Engineer: The target is an ABC transporter ATP-binding protein, possibly just one domain of it: MNIKIKNLNKSYGNEIVFKDFNIDFSDEQINCIVGKSGCGKSTLLNIIAGLIEAQSGEISGVSMNDISYIFQEDRLIEWLTVRENLELALKRYFDNSTLTNKVNEVLKLVGIYDIKDKYPNKLSGGMRQRINIARAFGKPSKLILMDEPFKSLDYKLKYTIIDEFKNLLNREKRMVILVTHDLDEAIYFRGNIIVFRDKPVEIAGVFNNKLEECKNEVLKIM

The starting design is a 92-residue minibinder: MNKEFEKGFDEVAENVDNDEKLIDLQQEIEKLAKKYKVDLEKAKKAALEFSDFYVEELRKLEKAGKSKGAKVDKKKLKKEMEKLLKKYIGNN

Where do they meet?

Analyst: The binder's helix 2 lies along a target loop carrying F71, R75, I77 and W79. Its helix 3 also reaches W79, then runs past the target's helical K91, R92 and Y93. All structures and binding outcomes here are computed, not measured. Each variant is compared with the parent sequence, meaning the best design so far.

Engineer: Take E20->Q/E62->K. Binder E20 rests against target F71 and forms a salt bridge and backbone hydrogen bond with R75, while binder E62 pairs with target R92. Is predicted binding tighter or looser?

Analyst: Looser, with no reliable pose to inspect. Both mutations remove a negative charge facing an arginine, and the lysine may add repulsion, but their effects can't be separated.

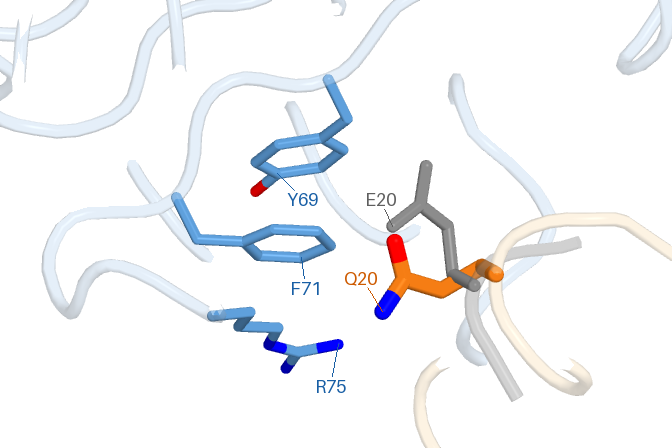
E20->Q near target Y69, F71 and R75, with the old side chain gray, the new one orange and target residues blue. Dashes in these pictures mark polar contacts in a single prediction; some don't hold up in repeat predictions, and the text doesn't count them.

Engineer: In D19->A/L48->F, binder D19 pairs with target R92 and both touches and hydrogen-bonds to Y93. Binder L48 leans on target W79. Is modelled binding preserved, improved, or reduced?

Analyst: Greatly reduced, and the binder's placement is uncertain. Alanine can't make aspartate's polar bonds, and phenylalanine may crowd the tryptophan. Either could be responsible.

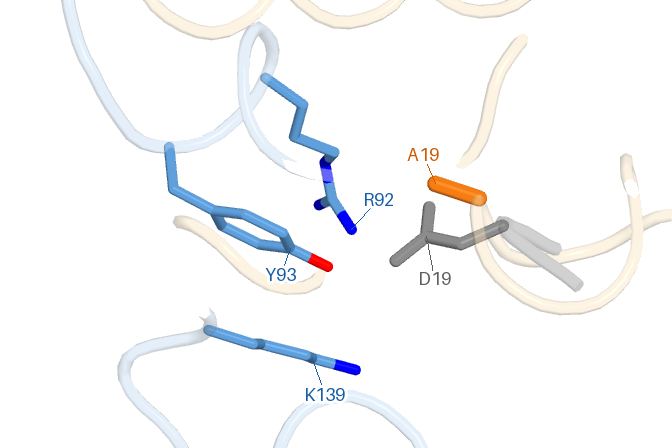
D19->A beside target R92, Y93 and K139.

Engineer: What's the predicted verdict on N18->K/K44->A/E62->T? Binder N18 grazes target L51, K44 lies against target W79, and E62 bridges to target R92.

Analyst: Unfavorable: much weaker binding, without a dependable pose. Shortening K44 plausibly uncovers the tryptophan, while threonine gives up the charge pairing with R92.

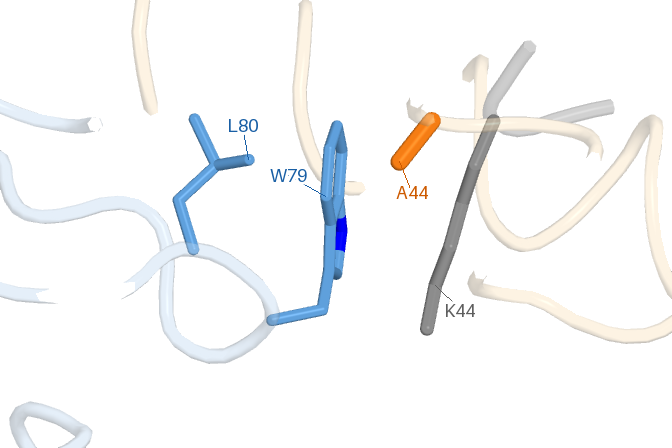
K44->A beside target W79 and L80.

Engineer: K44->Y/R59->Q changes that same lysine on W79, along with binder R59, which hydrogen-bonds to the backbone of target K91 and F94. Should binding be tighter or looser?

Analyst: Far looser in the prediction, and no pose is trustworthy. Tyrosine may fit poorly where a flexible chain lay, or glutamine may be too short to reach that backbone.

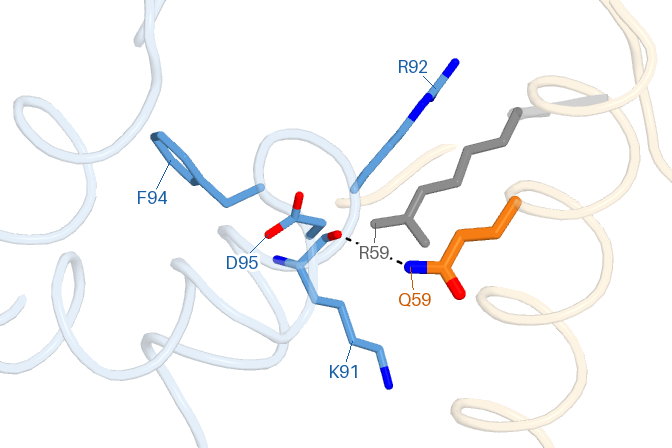
R59->Q near target K91, R92, F94 and D95.

Engineer: L77->Q alters the binder's helix 4, at a residue with no stable target contact. Is predicted binding preserved, improved, or reduced?

Analyst: Sharply reduced, with no convincing pose. Interface contacts don't explain this. The leucine may help hold the binder's own helices together, a job a polar glutamine would do badly.

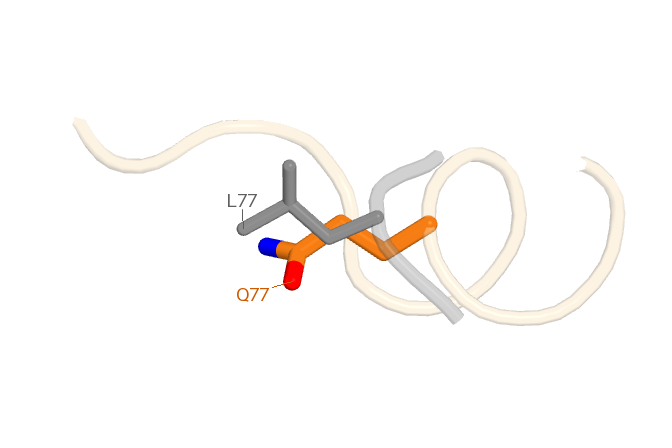
L77->Q laid onto the parent's pose, with no target residue near enough to draw.

Engineer: What's the computed verdict on L48->E alone, replacing the binder leucine that touches target W79?

Analyst: Unfavorable: weaker binding, and the pose is unresolved. A carboxylate is probably a poor substitute for a hydrophobic chain against the indole ring.

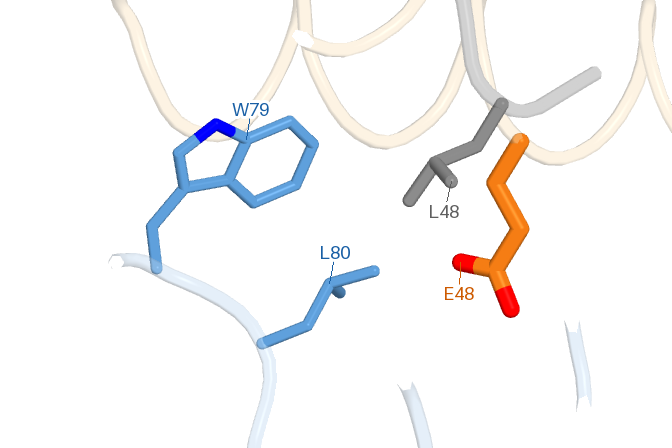
L48->E beside target W79 and L80.

Engineer: With D19->G/Q27->N, the binder changes its aspartate at target R92 and Y93, and a glutamine lying against target R75. Is predicted binding tighter or looser?

Analyst: Much looser, with no clear placement. Glycine removes the side chain and may destabilize the helix, while asparagine shortens the reach toward R75.

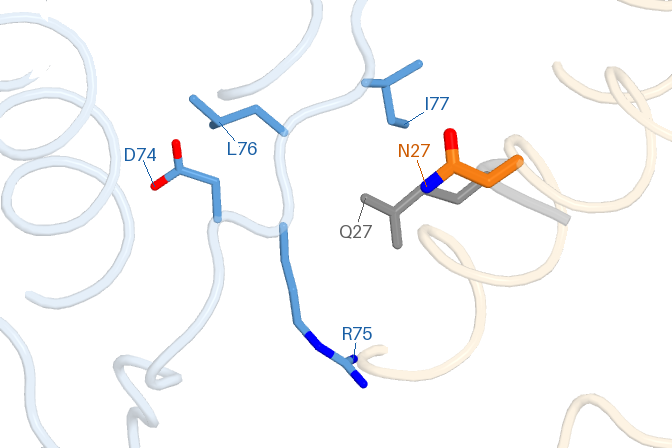
Q27->N near target D74, R75, L76 and I77.

Engineer: Consider Q26->L. Binder Q26 sits against target I77 and W79. Is modelled binding preserved, improved, or reduced?

Analyst: Improved. Leucine keeps those contacts, adds target L88, and has a backbone hydrogen bond with W79. This patch is hydrophobic, so it likely suits a nonpolar chain better than an amide. Q26->L enters the parent sequence.

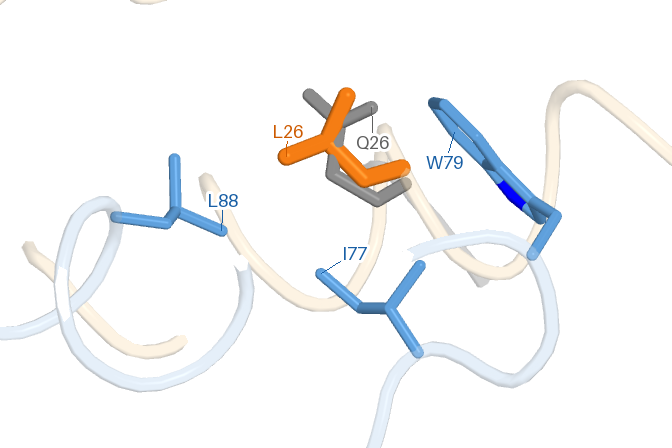
Q26->L among target I77, W79 and L88.

Engineer: What's the predicted verdict on D19->E/L26->K/L48->M? Binder D19 bonds to target R92 and Y93, L26 nestles among target I77, W79 and L88, and L48 touches W79.

Analyst: Unfavorable: far weaker binding, with no reliable pose. A lysine charge in the hydrophobic patch is the natural suspect, though it isn't tested alone.

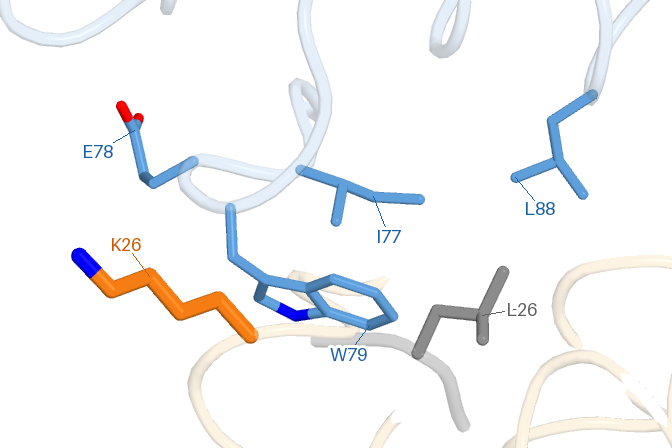
L26->K laid onto the parent's pose, near target I77, E78, W79 and L88.

Engineer: L26->M/R59->K swaps the leucine in that patch and the binder arginine bonded to the backbone of target K91 and F94. Is computed binding tighter or looser?

Analyst: Tighter. M26 keeps I77, W79 and the backbone hydrogen bond, and touches target L80 in place of L88. K59 retains the backbone bonds and also lies against target R92. Around W79, binder L40 and A43 make contact while L48 loses it. Methionine's flexibility or lysine's added packing could explain the gain, and both join the parent sequence.

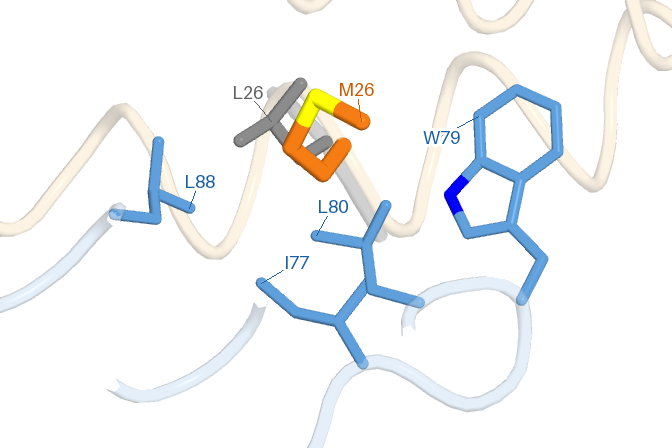
L26->M among target I77, W79, L80 and L88.

Engineer: In I23->F/E30->Q/V55->E, binder I23 contacts target R75 and I77, E30 contacts W79, and V55 contacts K91 and R92. Is predicted binding preserved, improved, or reduced?

Analyst: Heavily reduced, even though E55 adds a salt bridge to R92 and Q30 still touches W79. F23 keeps I77 but loses R75, and binder E20 loses its backbone hydrogen bond with R75. The bulky ring may disturb the fit along this loop. A new salt bridge is no guarantee of a better design.

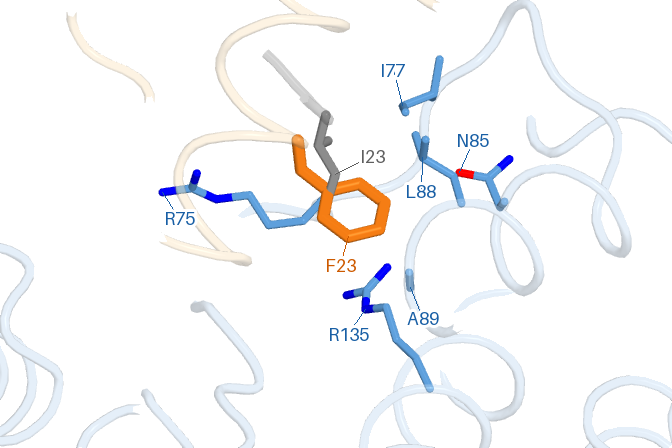
I23->F near target R75, I77, N85, L88, A89 and R135.

Engineer: What's the modelled verdict on I23->M/E30->S/K68->R? Again I23 is on target R75 and I77 and E30 on W79, while the binder's loop residue K68 touches target N65.

Analyst: Unfavorable: weaker binding. M23 holds I77 but trades R75 for target L88. S30 hardly reaches W79, and R68 only brushes target S63 and N65. Thinner packing on R75 and W79 may be the cost.

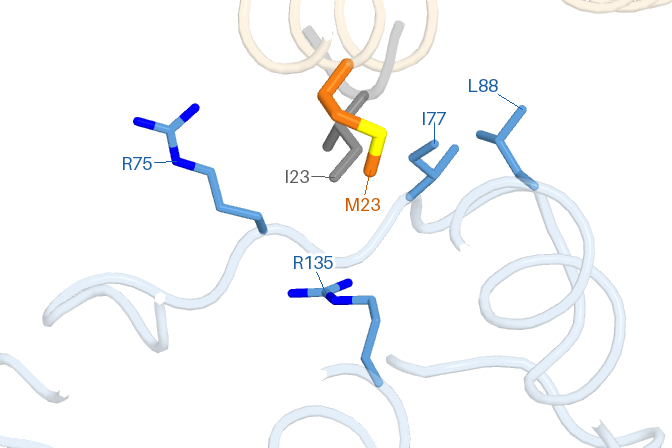
I23->M near target R75, I77, L88 and R135.

Engineer: Now D19->E/L58->F/K68->R. Binder D19 bonds to target R92 and Y93, L58 rests on R92, and K68 on N65. Is predicted binding tighter or looser?

Analyst: Neither, really. E19 keeps both partners and adds a salt bridge to target K139, F58 stays on R92, and R68 makes only glancing contacts. Preserving the acid and the packing seems sufficient, unless gains and losses cancel. The parent sequence stays.

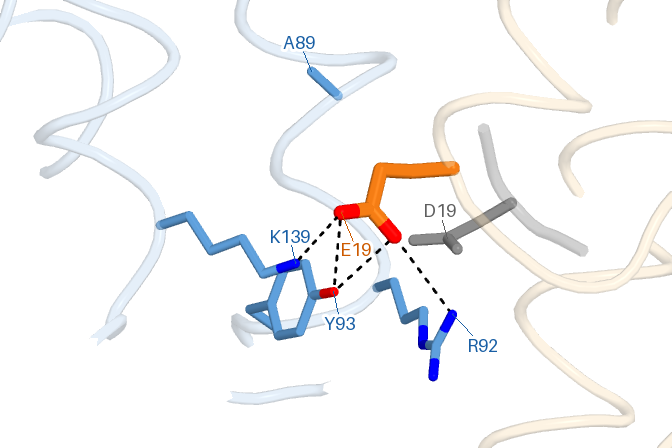
D19->E near target A89, R92, Y93 and K139.

Engineer: In V12->A/I29->A/K68->P, binder V12 has no lasting target contact, I29 touches target W79, and K68 touches N65. Is computed binding preserved, improved, or reduced?

Analyst: Improved. Neither alanine holds a target contact, and P68 just skims N65. Elsewhere, binder D19 gains a salt bridge to target K139, M26 shifts from L80 to L88, and L48 returns to W79 as L40 and A43 leave. Similar shifts appear in the previous variant without benefit, so contacts don't explain this well. Alanines may ease helix packing, or proline may stiffen the loop. All three enter the parent sequence.

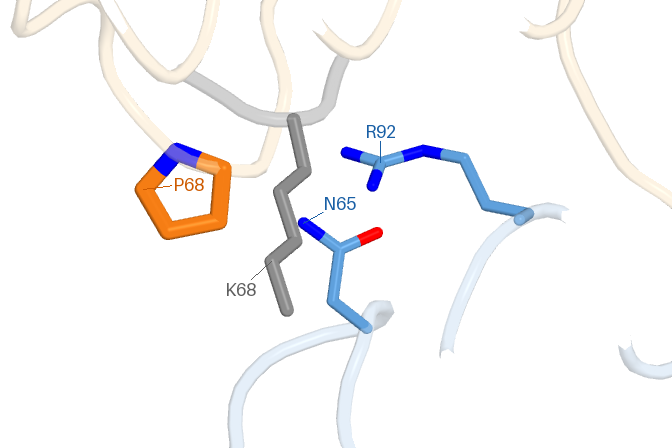
K68->P near target N65 and R92.

Engineer: What's the predicted verdict on D19->A/K21->Q/G69->D? Binder D19 now bonds to target Y93 and K139, K21 has no consistent contact, and G69 brushes target N65.

Analyst: Unfavorable: weaker binding. A19 touches target R92 but loses the polar bonds, and neither Q21 nor D69 engages the target steadily. Binder E20 also loses its F71 contact and R75 salt bridge. Losing the acid at 19 plausibly loosens this end of the helix, though the other mutations may contribute.

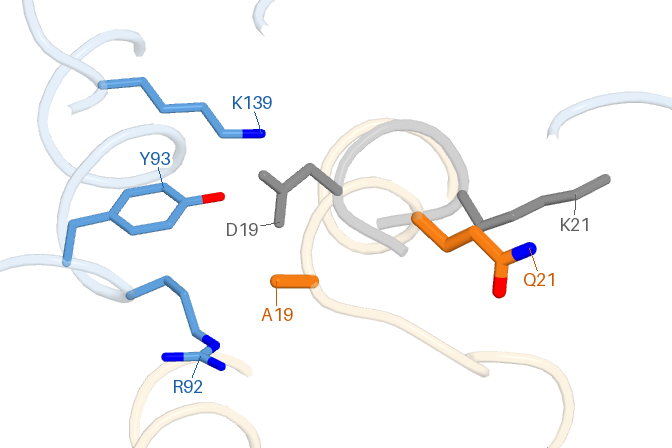
D19->A and K21->Q, with target R92, Y93 and K139.

Engineer: Which design comes out best overall?

Analyst: The one carrying V12->A/Q26->M/I29->A/R59->K/K68->P. It has a confidently modelled interface and is predicted to bind far better than the start: MNKEFEKGFDEAAENVDNDEKLIDLMQEAEKLAKKYKVDLEKAKKAALEFSDFYVEELKKLEKAGKSPGAKVDKKKLKKEMEKLLKKYIGNN

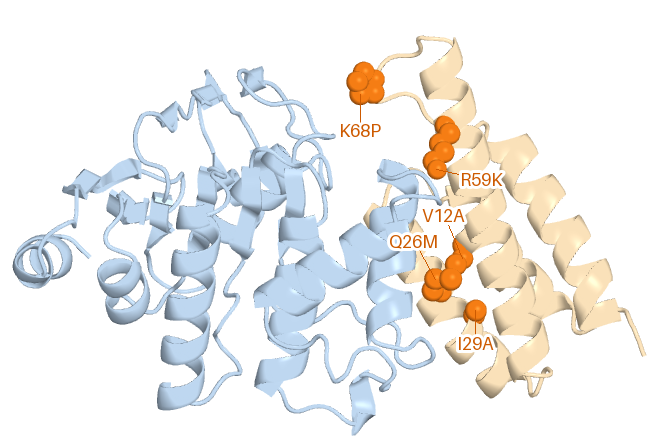
The whole final complex, with the target pale blue, the binder pale orange and side chains that differ from the start as orange spheres.

Engineer: So what does this target want from a binder?

Analyst: The predictions favor a hydrophobic center with acids around it. Binder position 26 suits leucine or methionine against target I77, W79 and L88, with I23 alongside and E30, K44 and L48 covering W79. The acids meet the target's positive charges: aspartate or glutamate at 19 near R92 and K139, E20 and D24 at R75, D52 at K91, and E62 at R92. Binder V55 and L58 supply packing around K91 and R92, and a long basic chain at 59 reaches the target backbone.

They disfavor glutamate at 48 and glutamine at binder position 77, even though the latter lies away from the interface. More tentatively, since these mutations only come in combinations, avoid stripping the acids at 19, 20 or 62, placing a charge at 26, or replacing I23 or K44.